The target was a bacterial FAS1-like dehydratase domain-containing protein.

Target sequence: MEKLINDEIRSWIGRADKPIRILVSRRDIVKYSIATEQLNPKYLHGDEAPPMFLFGADRALTRIPDLGPDGLRQDSLLPDLPLKRVMAGGVRQRHMRPIVPGDTLLITRSITDIYEKYGSSGALIFVVYDISVTSEEGELVMQQTQNRIIR

Starting minibinder sequence: MSAHEKRLLEILQDLIDKGIMTEEEAEKLLENAEVSYSPEEPMEVDVNLFNDKLEDVIFSVYDRAEELGVKDIDEIMEIIMGLMAEIAAEKN

Predicted starting complex, target first:
Amino acid sequence: MEKLINDEIRSWIGRADKPIRILVSRRDIVKYSIATEQLNPKYLHGDEAPPMFLFGADRALTRIPDLGPDGLRQDSLLPDLPLKRVMAGGVRQRHMRPIVPGDTLLITRSITDIYEKYGSSGALIFVVYDISVTSEEGELVMQQTQNRIIR
Amino acid sequence: MSAHEKRLLEILQDLIDKGIMTEEEAEKLLENAEVSYSPEEPMEVDVNLFNDKLEDVIFSVYDRAEELGVKDIDEIMEIIMGLMAEIAAEKN
Repeated sequence: MEKLINDEIRSWIGRADKPIRILVSRRDIVKYSIATEQLNPKYLHGDEAPPMFLFGADRALTRIPDLGPDGLRQDSLLPDLPLKRVMAGGVRQRHMRPIVPGDTLLITRSITDIYEKYGSSGALIFVVYDISVTSEEGELVMQQTQNRIIR
Repeated sequence: MSAHEKRLLEILQDLIDKGIMTEEEAEKLLENAEVSYSPEEPMEVDVNLFNDKLEDVIFSVYDRAEELGVKDIDEIMEIIMGLMAEIAAEKN
């Protein structure tokens, strides 16, 4: 059986999307907190964002790519792989400090690893992403590791 | 039961009603999802749905979603993970 991860695919390790810049307002935090039924007054008043406030922020990065040849949107930070069915795997998120009103944040997604693994159903490919959220001054505010599983 | 717990169960029930997930699969997901939350610096949350006990459940759910033409299963699974993280935070 041929190797699934060739040198061309490995060359994607280290590639990153163009960063997204967001300004966090108190209104954004209050809306999120109400929508997610938070109980803590600091979240409801918008003094701090709840931990999951930016969960899924990487989806905004995937909505920017141009349409593909068939008219469908494509993820610009996913190489052409010999397996095609993409699944969510897991997420780990670390918060160096709370997100607060007035933060201007830079969100950067990059590929940190691509590897194959053999499960009960055959070959699997894992693509590992780092999503880093930094302040304008370069301070790390939040970091997420996310993987996708392709079969 | 918290609001987040109610929402999680509603999403799972909706998947069951649509034929995407079985009741047994939903029970296994709730029982075997790996969730950890550390509330002190740095605050950390880790949610992993893809492990030895859940591999077949996750494959079946994605296969049924594809067969039924459901295109947002990734988004739904991300919402489930987020709710699991929020529930863990509430209990610490």

All structures and binding effects were computed rather than measured.

Adding V47->A/N48->D to the binder was predicted to leave binding much the same. Position 47, on strand 2, kept its main-chain hydrogen bond to target V91, a link that needs no particular side chain. D48 settled against target G90, while binder L49 lost its backbone bond to target G89. The starting design remained the parent sequence.

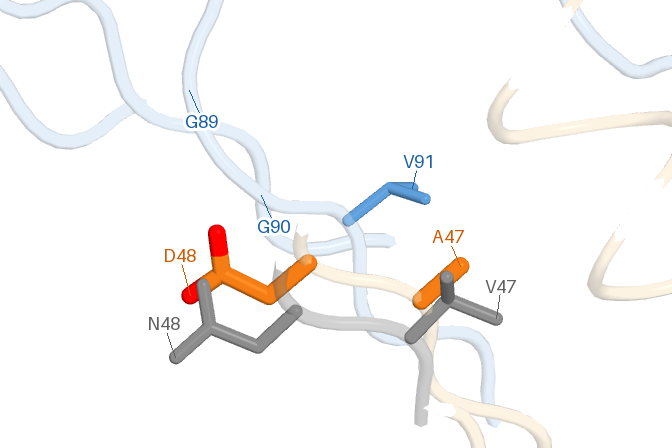
V47->A/N48->D beside target G89, G90 and V91, with old side chains gray, new ones orange and target residues blue. Dashes in these pictures mark polar contacts in a single prediction; the discussion ignores those that don't recur across predictions.

Mutant D46->S showed enhanced binding in the model and became the parent sequence. Both aspartate and serine lay against target R92 from strand 2. The new contacts arose on helix 4, between binder D74 and the backbone of target A88 and between binder M81 and target G90, so the benefit may have been indirect.

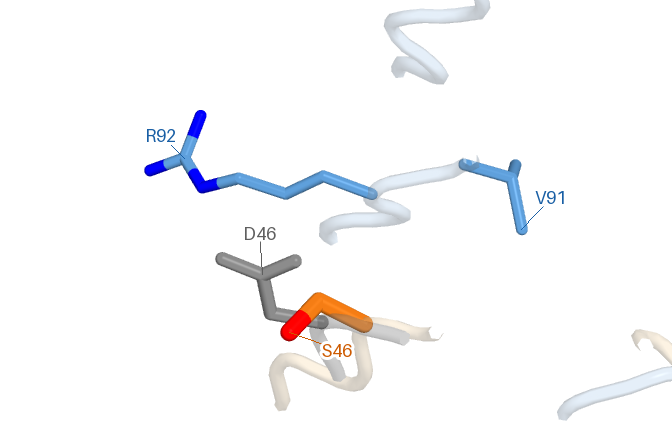
D46->S beside target V91 and R92.

The predicted effect of E44->Q/E55->L on binding was unfavorable. On strand 2, neutral glutamine still touched target R94 but gave up the salt bridge to R92. On helix 3, leucine lost the glutamate's faint contact with target loop G119–S121. The missing charge pair was a plausible cause, although neither mutation was tested alone.

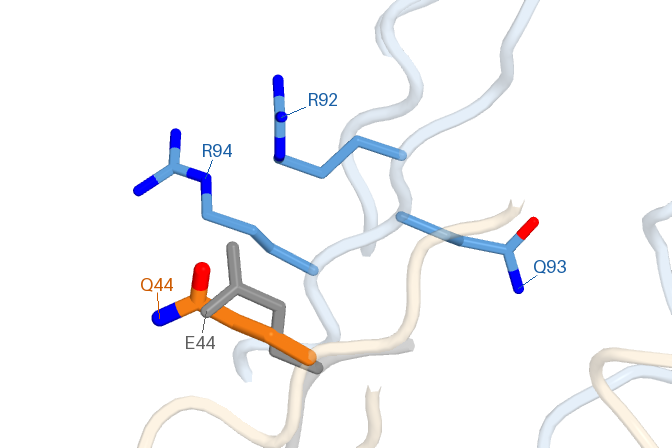
E44->Q beside target R92, Q93 and R94.

Next came E44->D/F50->I, which was expected to worsen binding. Aspartate preserved the salt bridge to target R92. Binder loop residue F50 had spanned target L124, F126 and I149, whereas isoleucine reached only I149. Poorer coverage of this hydrophobic patch could explain the decline, though the shorter acid may have contributed.

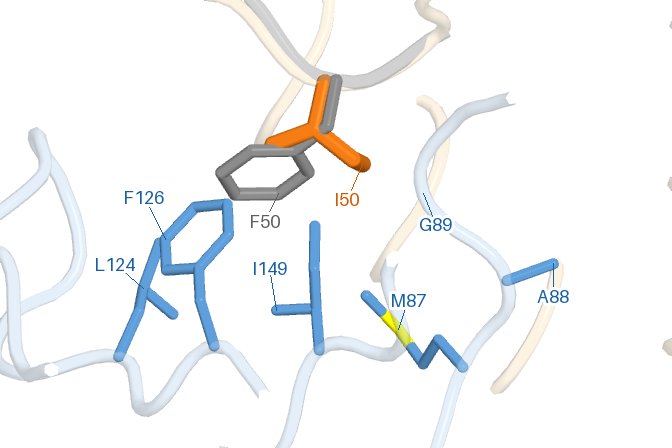
F50->I near target L124, F126 and I149.

Modelling of Y62->E/A85->M against the target placed it above the parent sequence, and both mutations were carried forward. On helix 3, position 62 traded a hydrogen bond to the backbone of target A88 for contact with R85 and a salt bridge to R151. On helix 4, alanine had touched only target M52, while the long, flexible methionine also reached F55 and V91. Charge pairing, fuller nonpolar packing or both could have supplied the gain.

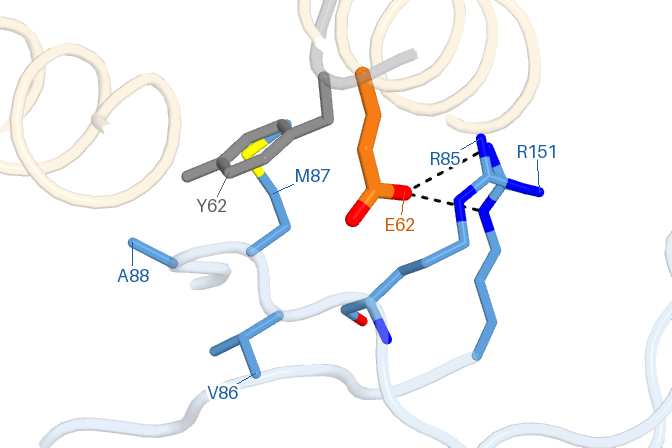
Y62->E near target R85, M87, A88 and R151.

Introducing F50->Y/G82->P made no real difference to predicted binding, and the pair was not retained. Tyrosine covered target L124, F126 and I149 as phenylalanine had, consistent with that patch suiting an aromatic ring. Proline on helix 4 made firmer contact with target M52 and F55, perhaps offset by the strain it tends to impose on a helix.

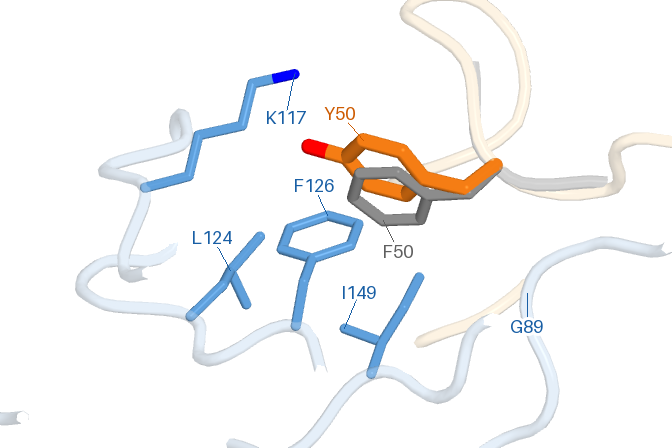
F50->Y near target L124, F126 and I149.

In mutant S46->A/N48->T, computed binding was preserved, and the parent sequence stood. Alanine still rested on target R92, suggesting that the serine hydroxyl was dispensable. Farther along strand 2, threonine only grazed target G89 and G90, as asparagine had.

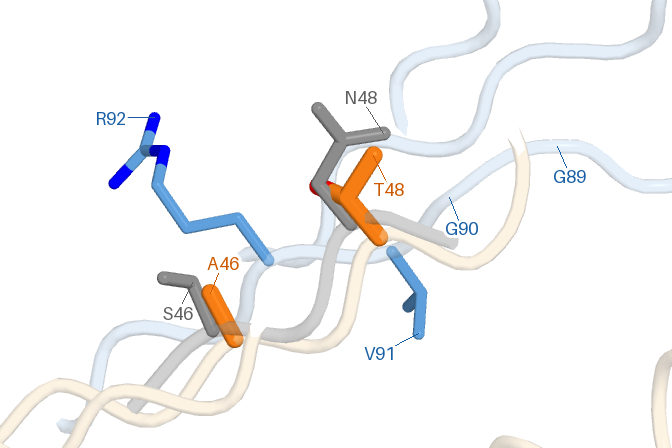
S46->A/N48->T beside target G89, G90, V91 and R92.

For V47->T, the computed effect on binding was adverse. The backbone bond to target V91 survived, but binder I73 and M77 lost contact with target M87. Threonine resembles valine in shape, and alanine had been tolerated in a double mutant, so the added polarity was a likelier cause than size.

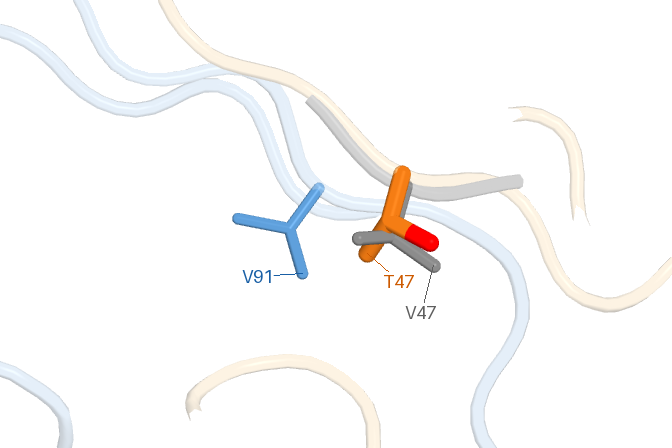
V47->T beside target V91.

The next variant, M85->F, was predicted to worsen binding greatly. The ring kept target M52 and V91 but exchanged F55 for Q93, while binder E62 and I73 lost contact with target M87. A rigid aromatic group probably could not fit where methionine had, and so shifted the binder.

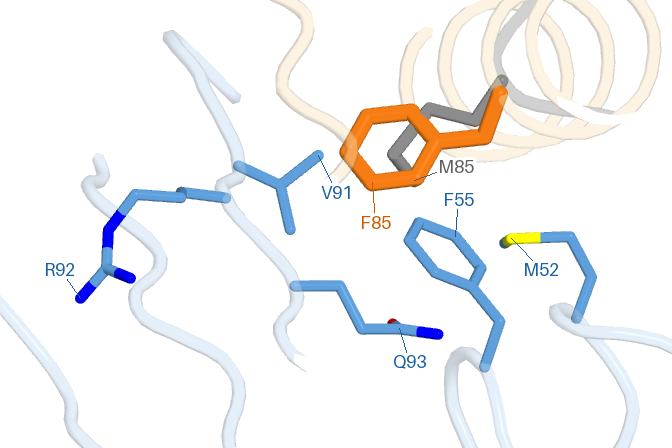
M85->F near target M52, F55, V91 and Q93.

Calculation put E41->G/D63->N level with the parent sequence, which was kept. Loop position 41 had no lasting contact with the target in either form. On helix 3, asparagine replaced salt bridges to target R85 and R151 with a hydrogen bond to R151. The neighboring binder E62 may have made the lost charge redundant.

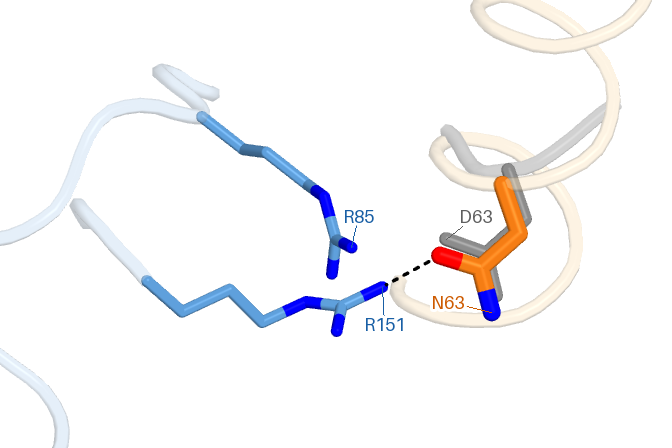
D63->N beside target R85 and R151.

Adding D74->L was expected to make binding neither tighter nor weaker, and the parent sequence stayed. On helix 4, aspartate had bonded to the backbone of target A88 and paired with R148. Leucine surrendered both polar links but lay against target V86, M87 and A88, while binder E78 took up the pairing with target R148, possibly compensating.

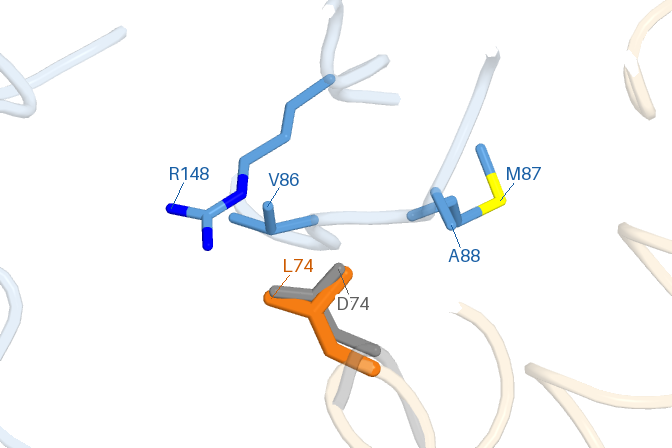
D74->L near target V86, M87, A88 and R148.

Mutant E62->S/D74->P left predicted binding about unchanged and was set aside. Serine lost the salt bridge to target R151, and proline lost the polar links to target A88 and R148, but both still touched target M87. A new salt bridge from binder E75 to target R148 may have offset the losses.

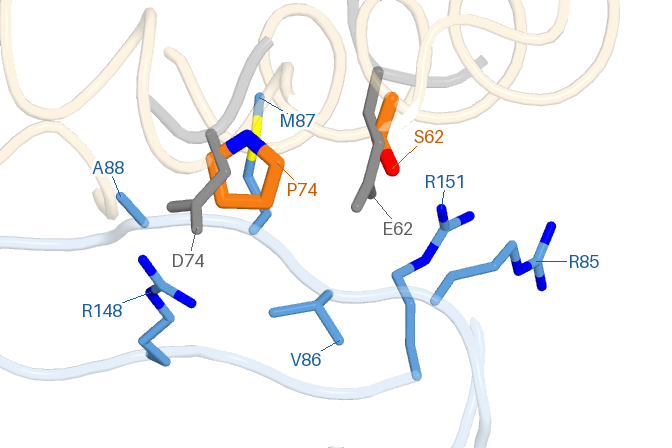
E62->S/D74->P near target R85, M87, R148 and R151.

The modelled effect of D74->L/A89->I on binding was favorable, and this variant became the parent sequence. Leucine again replaced polar links with packing against target M87 and A88. Later in helix 4, alanine had only brushed target P51, whereas isoleucine pressed against both P51 and M52. Since D74->L alone had been neutral, the gain probably came from the larger hydrophobic side chain at 89, by itself or together with the leucine.

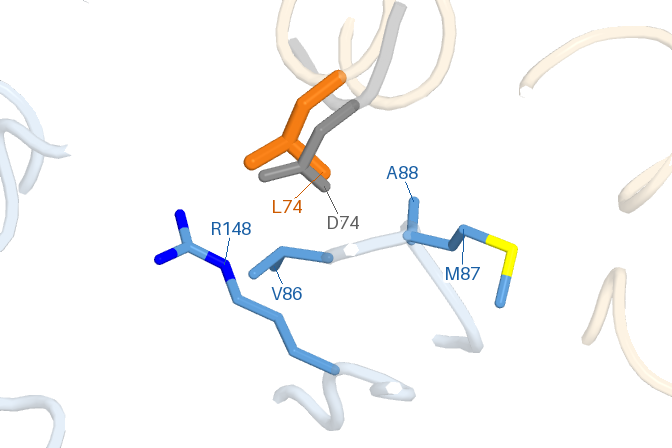
D74->L beside target V86, M87, A88 and R148.

Then came F59->L, which tended to leave computed binding alone and was not adopted. From helix 3, leucine kept target M87 and R151, including the hydrogen bond from its own backbone to R151, but no longer reached target S121 or L124. Those outer contacts of the ring apparently added little.

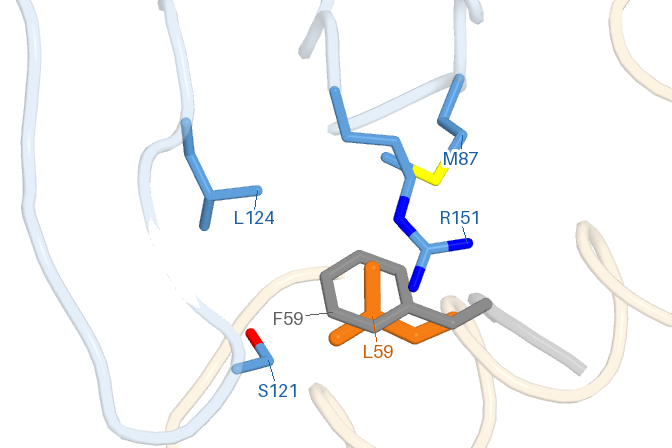
F59->L near target M87, S121, L124 and R151.

Modelling ranked H4->L/E62->T alongside the parent sequence, without displacing it. On helix 1, a hydrogen bond to the backbone of target T36 gave way to packing against the same residue. Threonine stayed on target M87 but dropped the salt bridges to R85 and R151, again suggesting that charge at binder position 62 was optional.

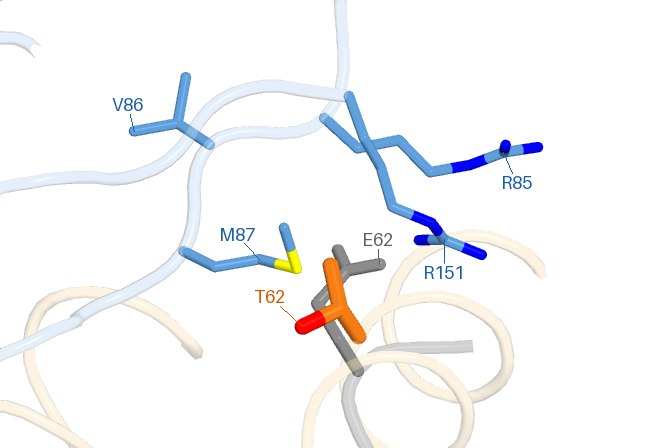
E62->T near target R85, M87 and R151.

Introducing M43->K/E62->Y was predicted to make little difference to binding, and neither mutation was kept. Lysine on strand 2 held the backbone pairing with target H95 but lost methionine's packing against target P51 and H95. Tyrosine exchanged the salt bridges for its original bond to target A88. Tolerance of this reversal hinted, without proving it, that A85->M had driven the earlier joint gain.

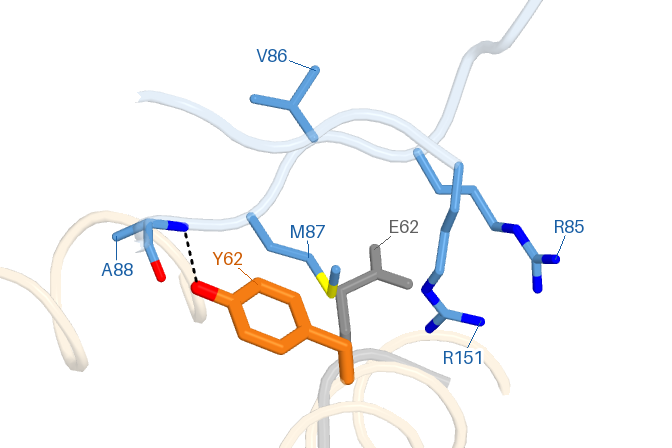
E62->Y near target R85, M87, A88 and R151.

In mutant F59->V/E78->Q, modelled binding was maintained, and the parent sequence was unchanged. Valine retained the phenylalanine's partners except target L124. On helix 4, glutamine reduced salt bridges to target R59 and R148 and a hydrogen bond to Q146 to glancing contacts. The contacts did not clearly explain why this cost so little.

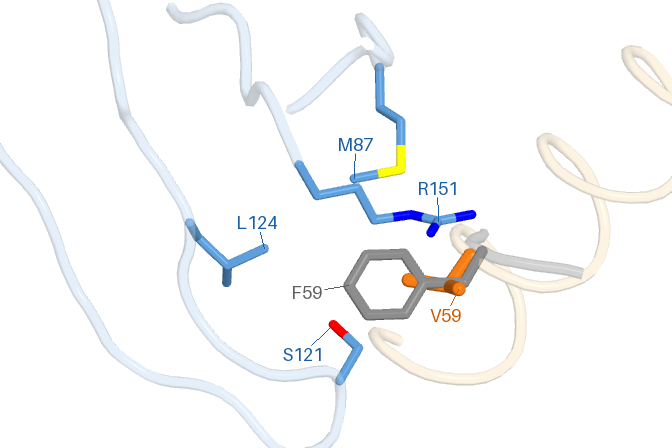
F59->V near target M87, S121, L124 and R151.

Computation placed F59->N/G82->A on a par with the parent sequence, which was retained. Asparagine gave up packing against target M87 and L124 but hydrogen-bonded to S121 and R151, so this mixed surface seemed to accept polar and nonpolar partners alike. Alanine on helix 4 met target F55 more fully than glycine had, while binder I89 lost contact with target M52.

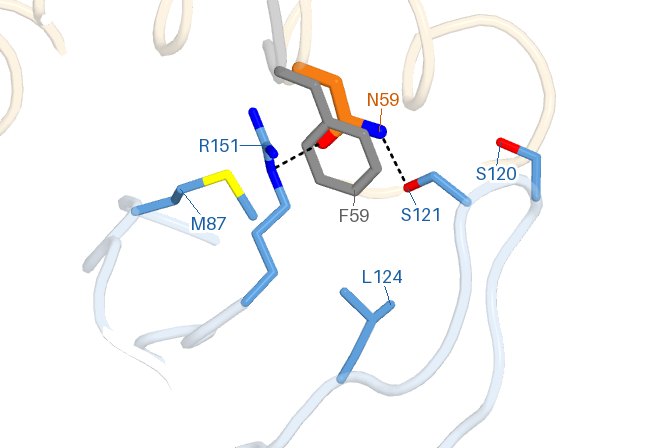
F59->N near target M87, S121, L124 and R151.

The best design overall carried D46->S/Y62->E/D74->L/A85->M/A89->I. It ranked far above the starting design in predicted binding, and its interface was modelled with confidence.

Final sequence: MSAHEKRLLEILQDLIDKGIMTEEEAEKLLENAEVSYSPEEPMEVSVNLFNDKLEDVIFSVEDRAEELGVKDILEIMEIIMGLMMEIAIEKN

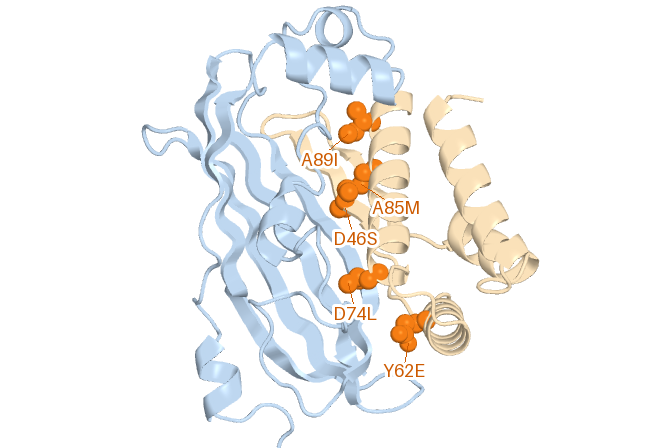
The final complex, with the target pale blue, the binder pale orange and side chains that differ from the start as orange spheres.

The predictions favored a binder whose residues 43, 45, 47 and 49 paired through their backbones with the target strand from G89 to H95. Along that edge they favored valine at binder position 47, a small neutral residue at 46 and probably an acid at 44, facing target R92 and R94. An aromatic ring at binder position 50 appeared to suit target L124, F126 and I149. On helix 4, the preferred side chains were sizable, nonpolar and nonaromatic: methionine at 85 against target M52, F55 and V91, and isoleucine at 89 against target P51 and M52.

Binder positions 59, 62, 63, 74 and 78, around target M87 and the nearby arginines, were permissive despite their contacts. The predictions argued most strongly against phenylalanine at binder position 85, and also against threonine at 47. Less certainly, because each came with a second mutation, they disfavored removing the charge at 44 or the ring at 50.